Interviewer: The target is a peptidase inhibitor family I36 protein from Streptomyces, with this sequence: MDCPDAYVCIYPEANFGGQPWVRRAVDGSVNDLPSMIRDRGSSIRNNSNRTARICEKRNYSGRWVCVTRSGGSIHDLRSYNLDDQTRSLKINRNDCG

The starting minibinder is: SPNKFGFSLQMGPNLKSGFEADIKEGEDEDEDSYSLDEFKNIVKGMLDEVEDYLKENGLSKSAAKSLLKDKKNMPKKELKIFEDEYKKKFQ

Backbone model:
Amino acid sequence: MDCPDAYVCIYPEANFGGQPWVRRAVDGSVNDLPSMIRDRGSSIRNNSNRTARICEKRNYSGRWVCVTRSGGSIHDLRSYNLDDQTRSLKINRNDCG
Amino acid sequence: SPNKFGFSLQMGPNLKSGFEADIKEGEDEDEDSYSLDEFKNIVKGMLDEVEDYLKENGLSKSAAKSLLKDKKNMPKKELKIFEDEYKKKFQ
Repeated sequence: MDCPDAYVCIYPEANFGGQPWVRRAVDGSVNDLPSMIRDRGSSIRNNSNRTARICEKRNYSGRWVCVTRSGGSIHDLRSYNLDDQTRSLKINRNDCG
Repeated sequence: SPNKFGFSLQMGPNLKSGFEADIKEGEDEDEDSYSLDEFKNIVKGMLDEVEDYLKENGLSKSAAKSLLKDKKNMPKKELKIFEDEYKKKFQ
């Protein structure tokens, strides 16, 4: 299992391919993603009990897509025009807003 | 967030997408900002995504409104653009 329980995982390839960048949900939002995954994300898996919003711009701005709690995933960020445009990650307890 | 505006689309039980930006007073300067033309293009693209979702799921155009959530704090010009594009596509 390459996305641990309680983590949000951003993959550099579609369909959860490649080595993911992983974030423990309780550690909170990231207003500017590290270079390893900045502008490289292509799929996302949310194995936490929180919501995870992937955003085009720093500080959670721009276009975004969010996976809800408990096993939500996006197989291909190209479906939202966010492939290789992943710049920040907002983690919330209740909803994606 | 009183200094931000946005809207969202619920396209499936576990999937939400949207747009969020800072409310700007008479400025247009940094790379995290947008122009009104840029905003219009973003809205058009997102509404195209709604239309594709409806077609893929066998839903009528009238269902588009039920996918639109959390329209908040939208400035007057941006709201007008959004409503005009929505009417063009779904009315």

Designer: Every structure and binding outcome here is computed rather than measured.

Interviewer: Is the mutant with asparagine in place of the binder's Phe19 an improvement over the starting sequence?

Designer: No, it's predicted to be a large step backward. Phe19, on the binder's second strand, rests against target Gly62, and with asparagine no reliable binding arrangement emerges. A small polar side chain probably cannot replace the ring's packing.

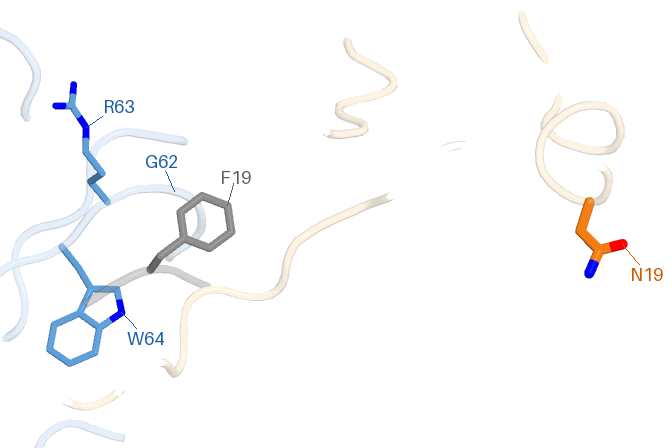
Asparagine in place of Phe19, overlaid on the parent's pose near target Gly62 and Trp64, with the old side chain gray, the new one orange and target residues blue. In every panel, a dashed line is a polar contact in that particular model; the discussion ignores those that don't recur across predictions.

Interviewer: Imagine a binder that differs from the parent sequence only by tyrosine in place of Gly18. How would its affinity compare?

Designer: Predicted affinity is far lower. Gly18, also on the second strand, forms a backbone hydrogen bond with target Trp64, whereas the mutant cannot be placed with confidence. There may be no room for a ring where the strands pair.

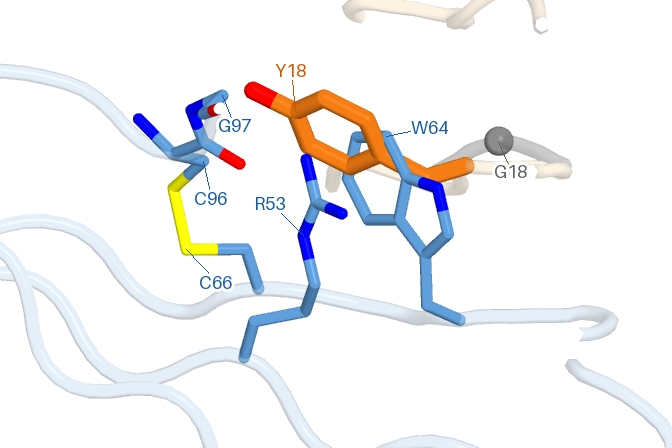
Tyrosine in place of Gly18, overlaid on the parent's pose near target Arg53, Trp64 and Cys66.

Interviewer: Judge the mutant with arginine in place of Lys4. Does binding drop?

Designer: No, predicted binding climbs. Lys4, on the first strand, only grazes target Asn59 and Ser61. Arginine hydrogen-bonds to Ser61 and the Tyr60 backbone in that loop, plausibly because its broad tip offers more donors. Binder Lys16 also gains contact with target Cys96. This becomes the parent sequence.

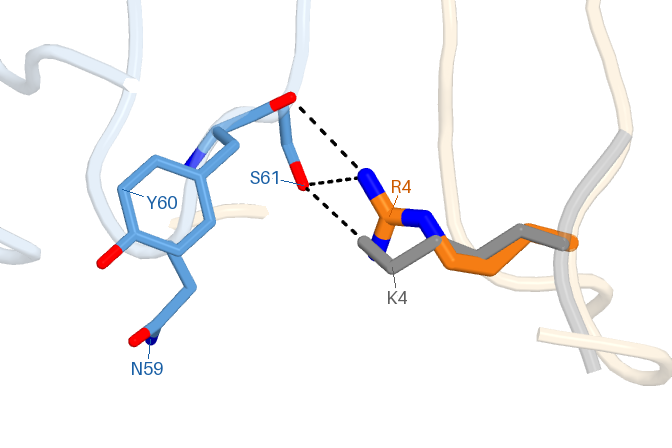
Arginine in place of Lys4, beside target Asn59, Tyr60 and Ser61.

Interviewer: Is glutamate in place of Phe19, together with glutamine in place of Glu49, an improvement?

Designer: No, it's a large predicted setback, with no convincing complex. In the parent, Phe19 touches target Gly62, and Glu49 on the first helix forms a salt bridge with target Arg63. Either loss could matter, though the earlier asparagine result casts suspicion on position 19.

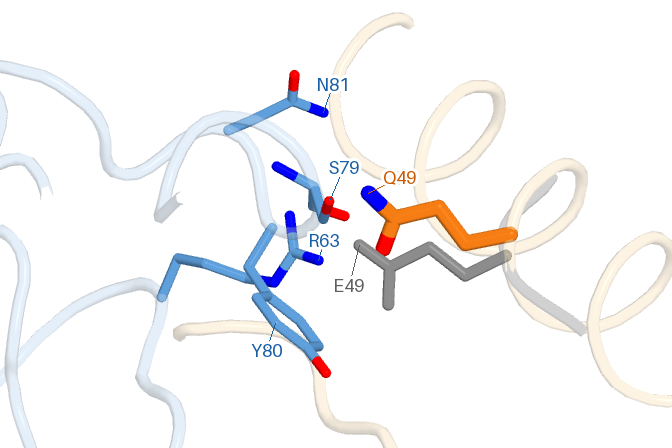
Glutamine in place of Glu49, overlaid on the parent's pose near target Arg63, Tyr80 and Asn81.

Interviewer: Imagine methionine in place of Lys16 and glutamate in place of Gly45. How would affinity compare?

Designer: Modelled affinity is higher, and both mutations carry forward. On the second strand, Met16 keeps lysine's contacts with target Trp64 and Cys96 and its backbone bond to Cys66. On the first helix, Glu45 forms a salt bridge with target Arg63, where glycine had no lasting contact, and binder Glu49 gains a hydrogen bond to target Asn81. The nonpolar side chain and the new charge pair could each help, but their effects aren't separated.

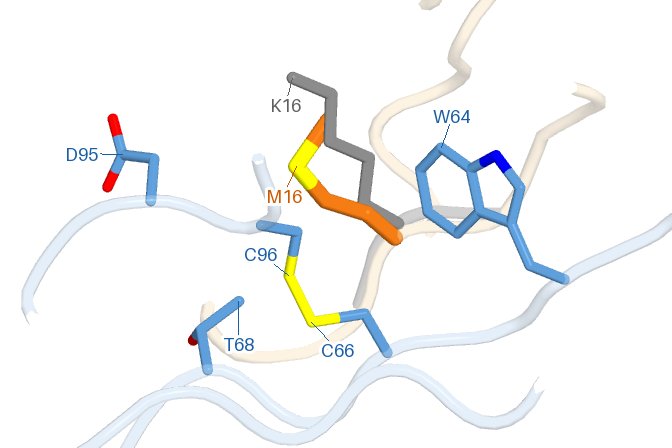
Methionine in place of Lys16, beside target Trp64, Cys66 and Cys96.

Interviewer: Judge aspartate in place of Glu20 with glutamate in place of Asp32. Does binding drop?

Designer: Yes, predicted binding drops sharply, and the binder shifts. Asp20, on the second strand, keeps the salt bridge to target Arg53 but loses the backbone bond to Gly62. Loop residue 32 lets go of target Arg58, while binder Ile42 and Glu49 lose their contacts with target Arg63 and Asn81, respectively. Both mutations preserve charge, so length appears to matter at one or both sites.

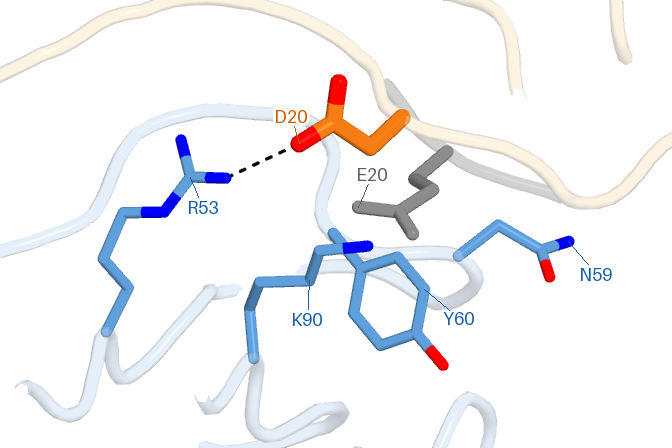
Aspartate in place of Glu20 near target Arg53 and Tyr60, with the parent overlaid on the new pose.

Interviewer: Does glycine in place of Arg4, with lysine in place of Leu15, improve on the parent sequence?

Designer: No, it's computed to be far worse. Gly4 loses the hydrogen bonds to target Asn59, Tyr60 and Ser61. Leu15, on the second strand, sits against target Val65, Ile74 and Tyr80, a largely nonpolar patch where lysine retains only Tyr80. Binder Asn14 also loses its bonds to target Thr68. New salt bridges elsewhere apparently don't compensate, and neither mutation can be blamed alone.

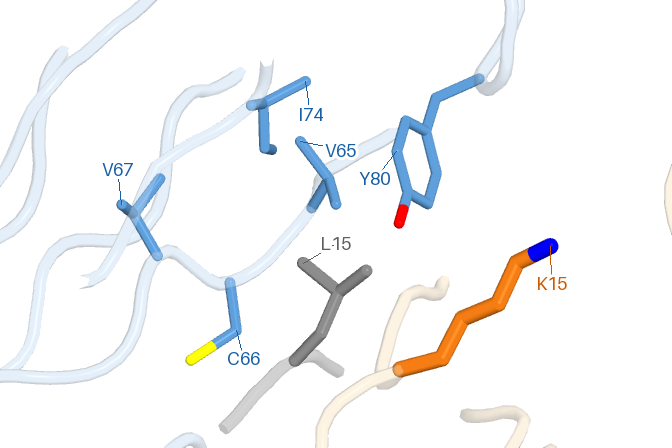
Lysine in place of Leu15, near target Val65, Ile74 and Tyr80.

Interviewer: Suppose the only difference is aspartate in place of Ile42. How would affinity compare?

Designer: Expected affinity is lower. Both side chains touch target Arg63 from the first helix, but aspartate puts a negative charge near target Glu56, which probably repels it. Binder Glu49 also trades its bond to target Asn81 for a salt bridge with Arg63.

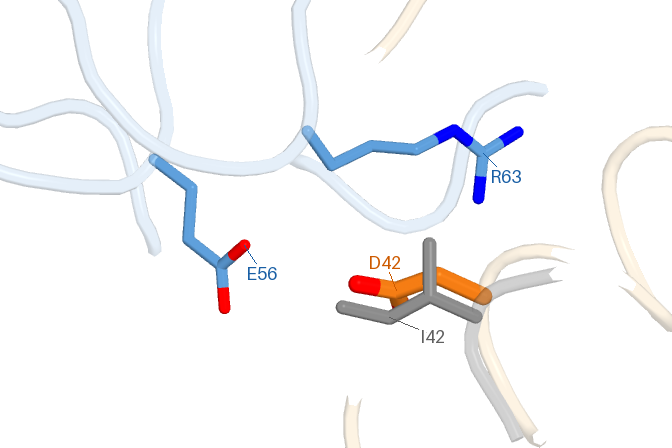
Aspartate in place of Ile42, beside target Glu56 and Arg63.

Interviewer: Judge isoleucine in place of Glu20. Does binding drop?

Designer: Yes, it drops in the prediction. Isoleucine keeps the backbone bond to target Gly62 and lies against Ser61 and Trp64, but cannot form the salt bridge to Arg53. Binder Arg4 also loses its bonds to target Tyr60 and Ser61. Packing seems a poor exchange for these polar contacts.

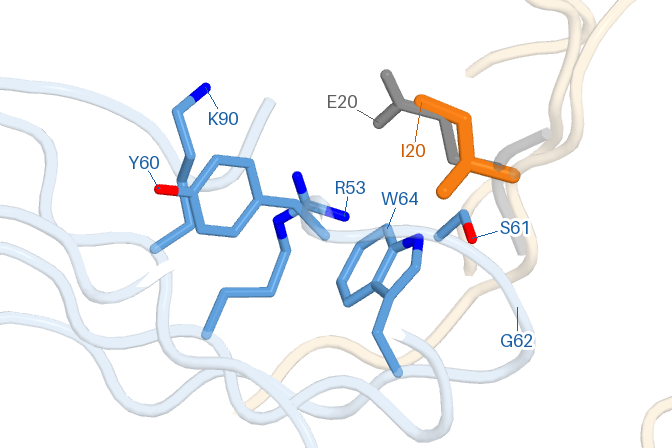
Isoleucine in place of Glu20, near target Arg53, Ser61 and Trp64.

Interviewer: Is tyrosine in place of Leu15 an improvement?

Designer: No, it's a predicted step backward. Tyrosine keeps contact with target Ile74 and hydrogen-bonds to the Ser73 backbone, but gives up Val65 and Tyr80. Although contacts appear elsewhere, the larger ring may fit this patch poorly.

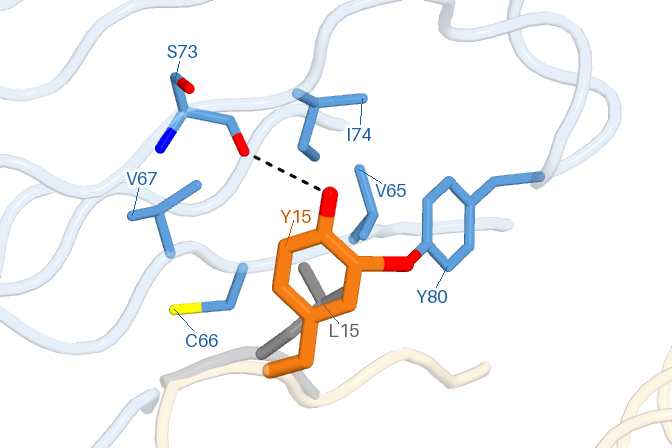
Tyrosine in place of Leu15, near target Ser73, Ile74 and Tyr80.

Interviewer: Imagine isoleucine in place of Leu15 instead. How would affinity compare?

Designer: Predicted affinity is higher, and this becomes the parent sequence. Of leucine's target partners, Val65, Ile74 and Tyr80, isoleucine keeps only Tyr80, so the contacts don't explain the gain. One possibility is that its branching near the backbone favors the strand shape.

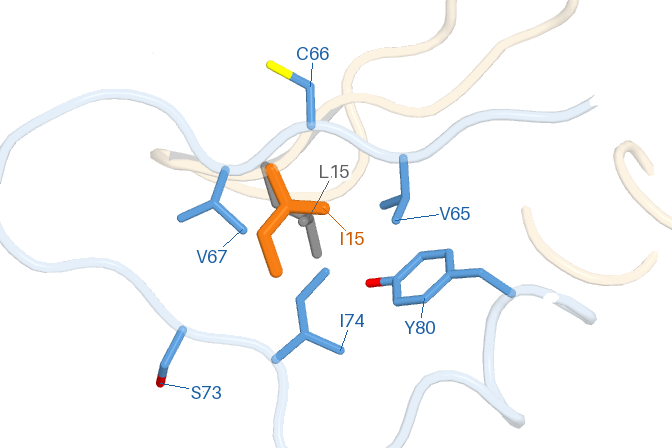
Isoleucine in place of Leu15, near target Val65, Ile74 and Tyr80.

Interviewer: Judge lysine in place of Glu20. Does binding drop?

Designer: Yes, computed binding drops. The backbone bond to target Gly62 survives, but the salt bridge with target Arg53 gives way to neighboring positive charges, which likely repel. Binder Glu49 also loses contact with target Tyr80.

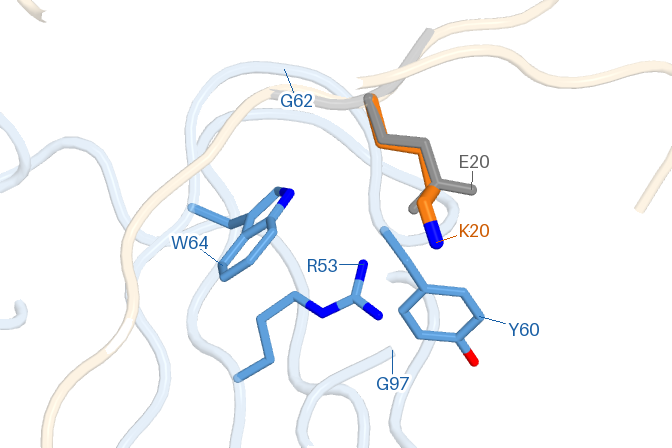
Lysine in place of Glu20, near target Arg53 and Gly62.

Interviewer: Is asparagine in place of Glu20 an improvement over the parent sequence?

Designer: No, it's modelled as a step backward. Asparagine keeps the backbone bond to target Gly62 and hydrogen-bonds to Arg53 and Trp64, while binder Arg4 loses its bond to target Asn59. Neutral hydrogen bonds apparently don't make up for glutamate's salt bridge.

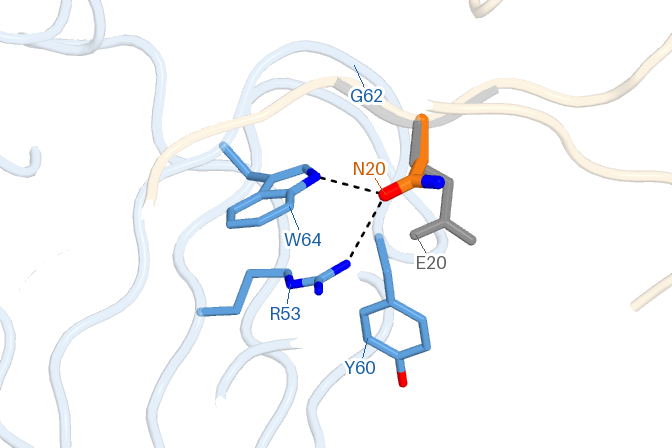
Asparagine in place of Glu20, beside target Arg53, Gly62 and Trp64.

Interviewer: Picture histidine in place of Gly18 and leucine in place of Glu45. How would affinity compare?

Designer: Predicted affinity is far lower, and no dependable complex appears. Histidine may crowd the backbone pairing with target Trp64, and leucine cannot keep the salt bridge to target Arg63. Either or both could be responsible.

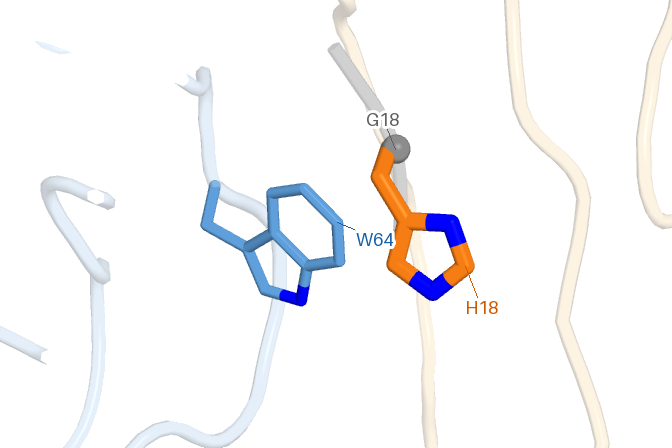
Histidine in place of Gly18, near target Trp64.

Interviewer: Judge methionine in place of Asn14. Does binding drop?

Designer: No, predicted binding holds about steady. This loop residue bonds to target Thr68 through its backbone, which probably explains the tolerance. Methionine keeps those bonds and adds contact with target Arg69 and Gly72 without clear benefit, so Asn14 stays.

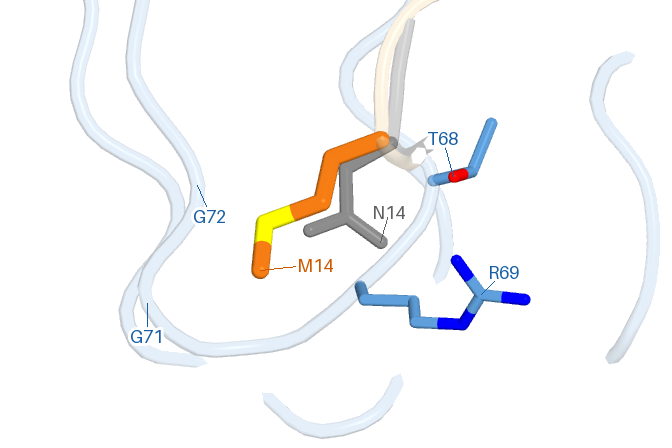
Methionine in place of Asn14, beside target Thr68, Arg69 and Gly72.

Interviewer: Is arginine in place of Gly18 an improvement?

Designer: No, it's a large step backward in the prediction. Glycine pairs with the backbone of target Trp64, while this mutant finds no trustworthy placement. As with tyrosine and histidine, bulk is the likely problem.

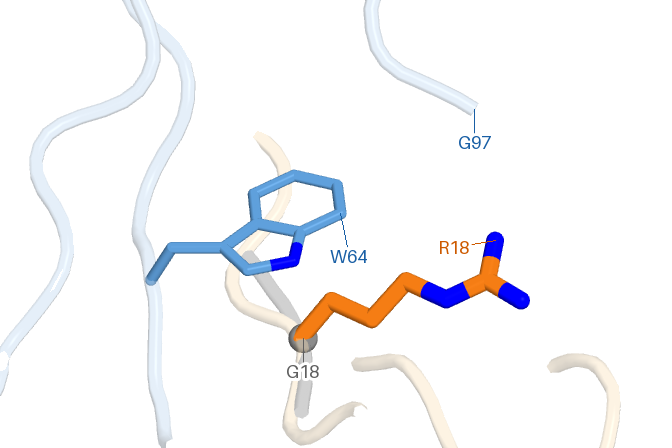
Arginine in place of Gly18, near target Trp64 and Gly97.

Interviewer: Imagine only alanine in place of Arg4. How would affinity compare?

Designer: Expected affinity is far lower. Alanine loses the hydrogen bonds to target Asn59 and Ser61, and binder Glu49 loses hold of target Tyr80 and Asn81. Arginine's bonds seem to outweigh its closeness to the positive target Arg53.

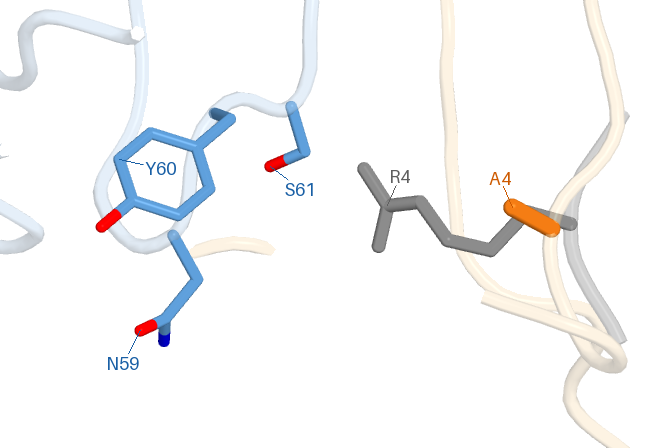
Alanine in place of Arg4, near target Asn59, Tyr60 and Ser61.

Interviewer: Which design comes out best overall?

Designer: The one with arginine in place of Lys4, isoleucine in place of Leu15, methionine in place of Lys16 and glutamate in place of Gly45. It is predicted to bind far better than the start, with a confidently modelled interface. Its sequence is: SPNRFGFSLQMGPNIMSGFEADIKEGEDEDEDSYSLDEFKNIVKEMLDEVEDYLKENGLSKSAAKSLLKDKKNMPKKELKIFEDEYKKKFQ

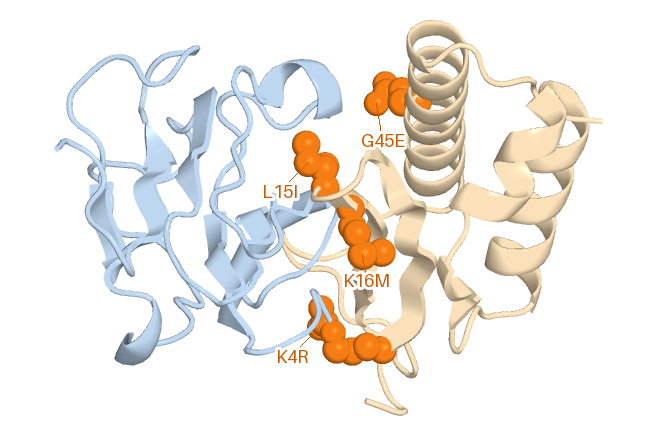
The final complex, with the target pale blue, the binder pale orange and side chains that differ from the start as orange spheres.

Interviewer: What does this target want from a binder?

Designer: The predictions favor a strand whose residues 16, 18 and 20 pair with the backbones of target Cys66, Trp64 and Gly62. Along it, they prefer isoleucine at 15 against target Tyr80, glycine at 18, phenylalanine at 19 and glutamate at 20 facing target Arg53. They also favor arginine at 4, hydrogen-bonding to the target loop around Ser61. Methionine at 16 and glutamate at 45, facing target Trp64 and Arg63, are supported only as a pair.

On the binder, they argue against bulk at 18, asparagine and probably other polar residues at 19, neutral or positive residues at 20, a tiny side chain at 4, tyrosine at 15, and a negative charge at 42 beside target Glu56.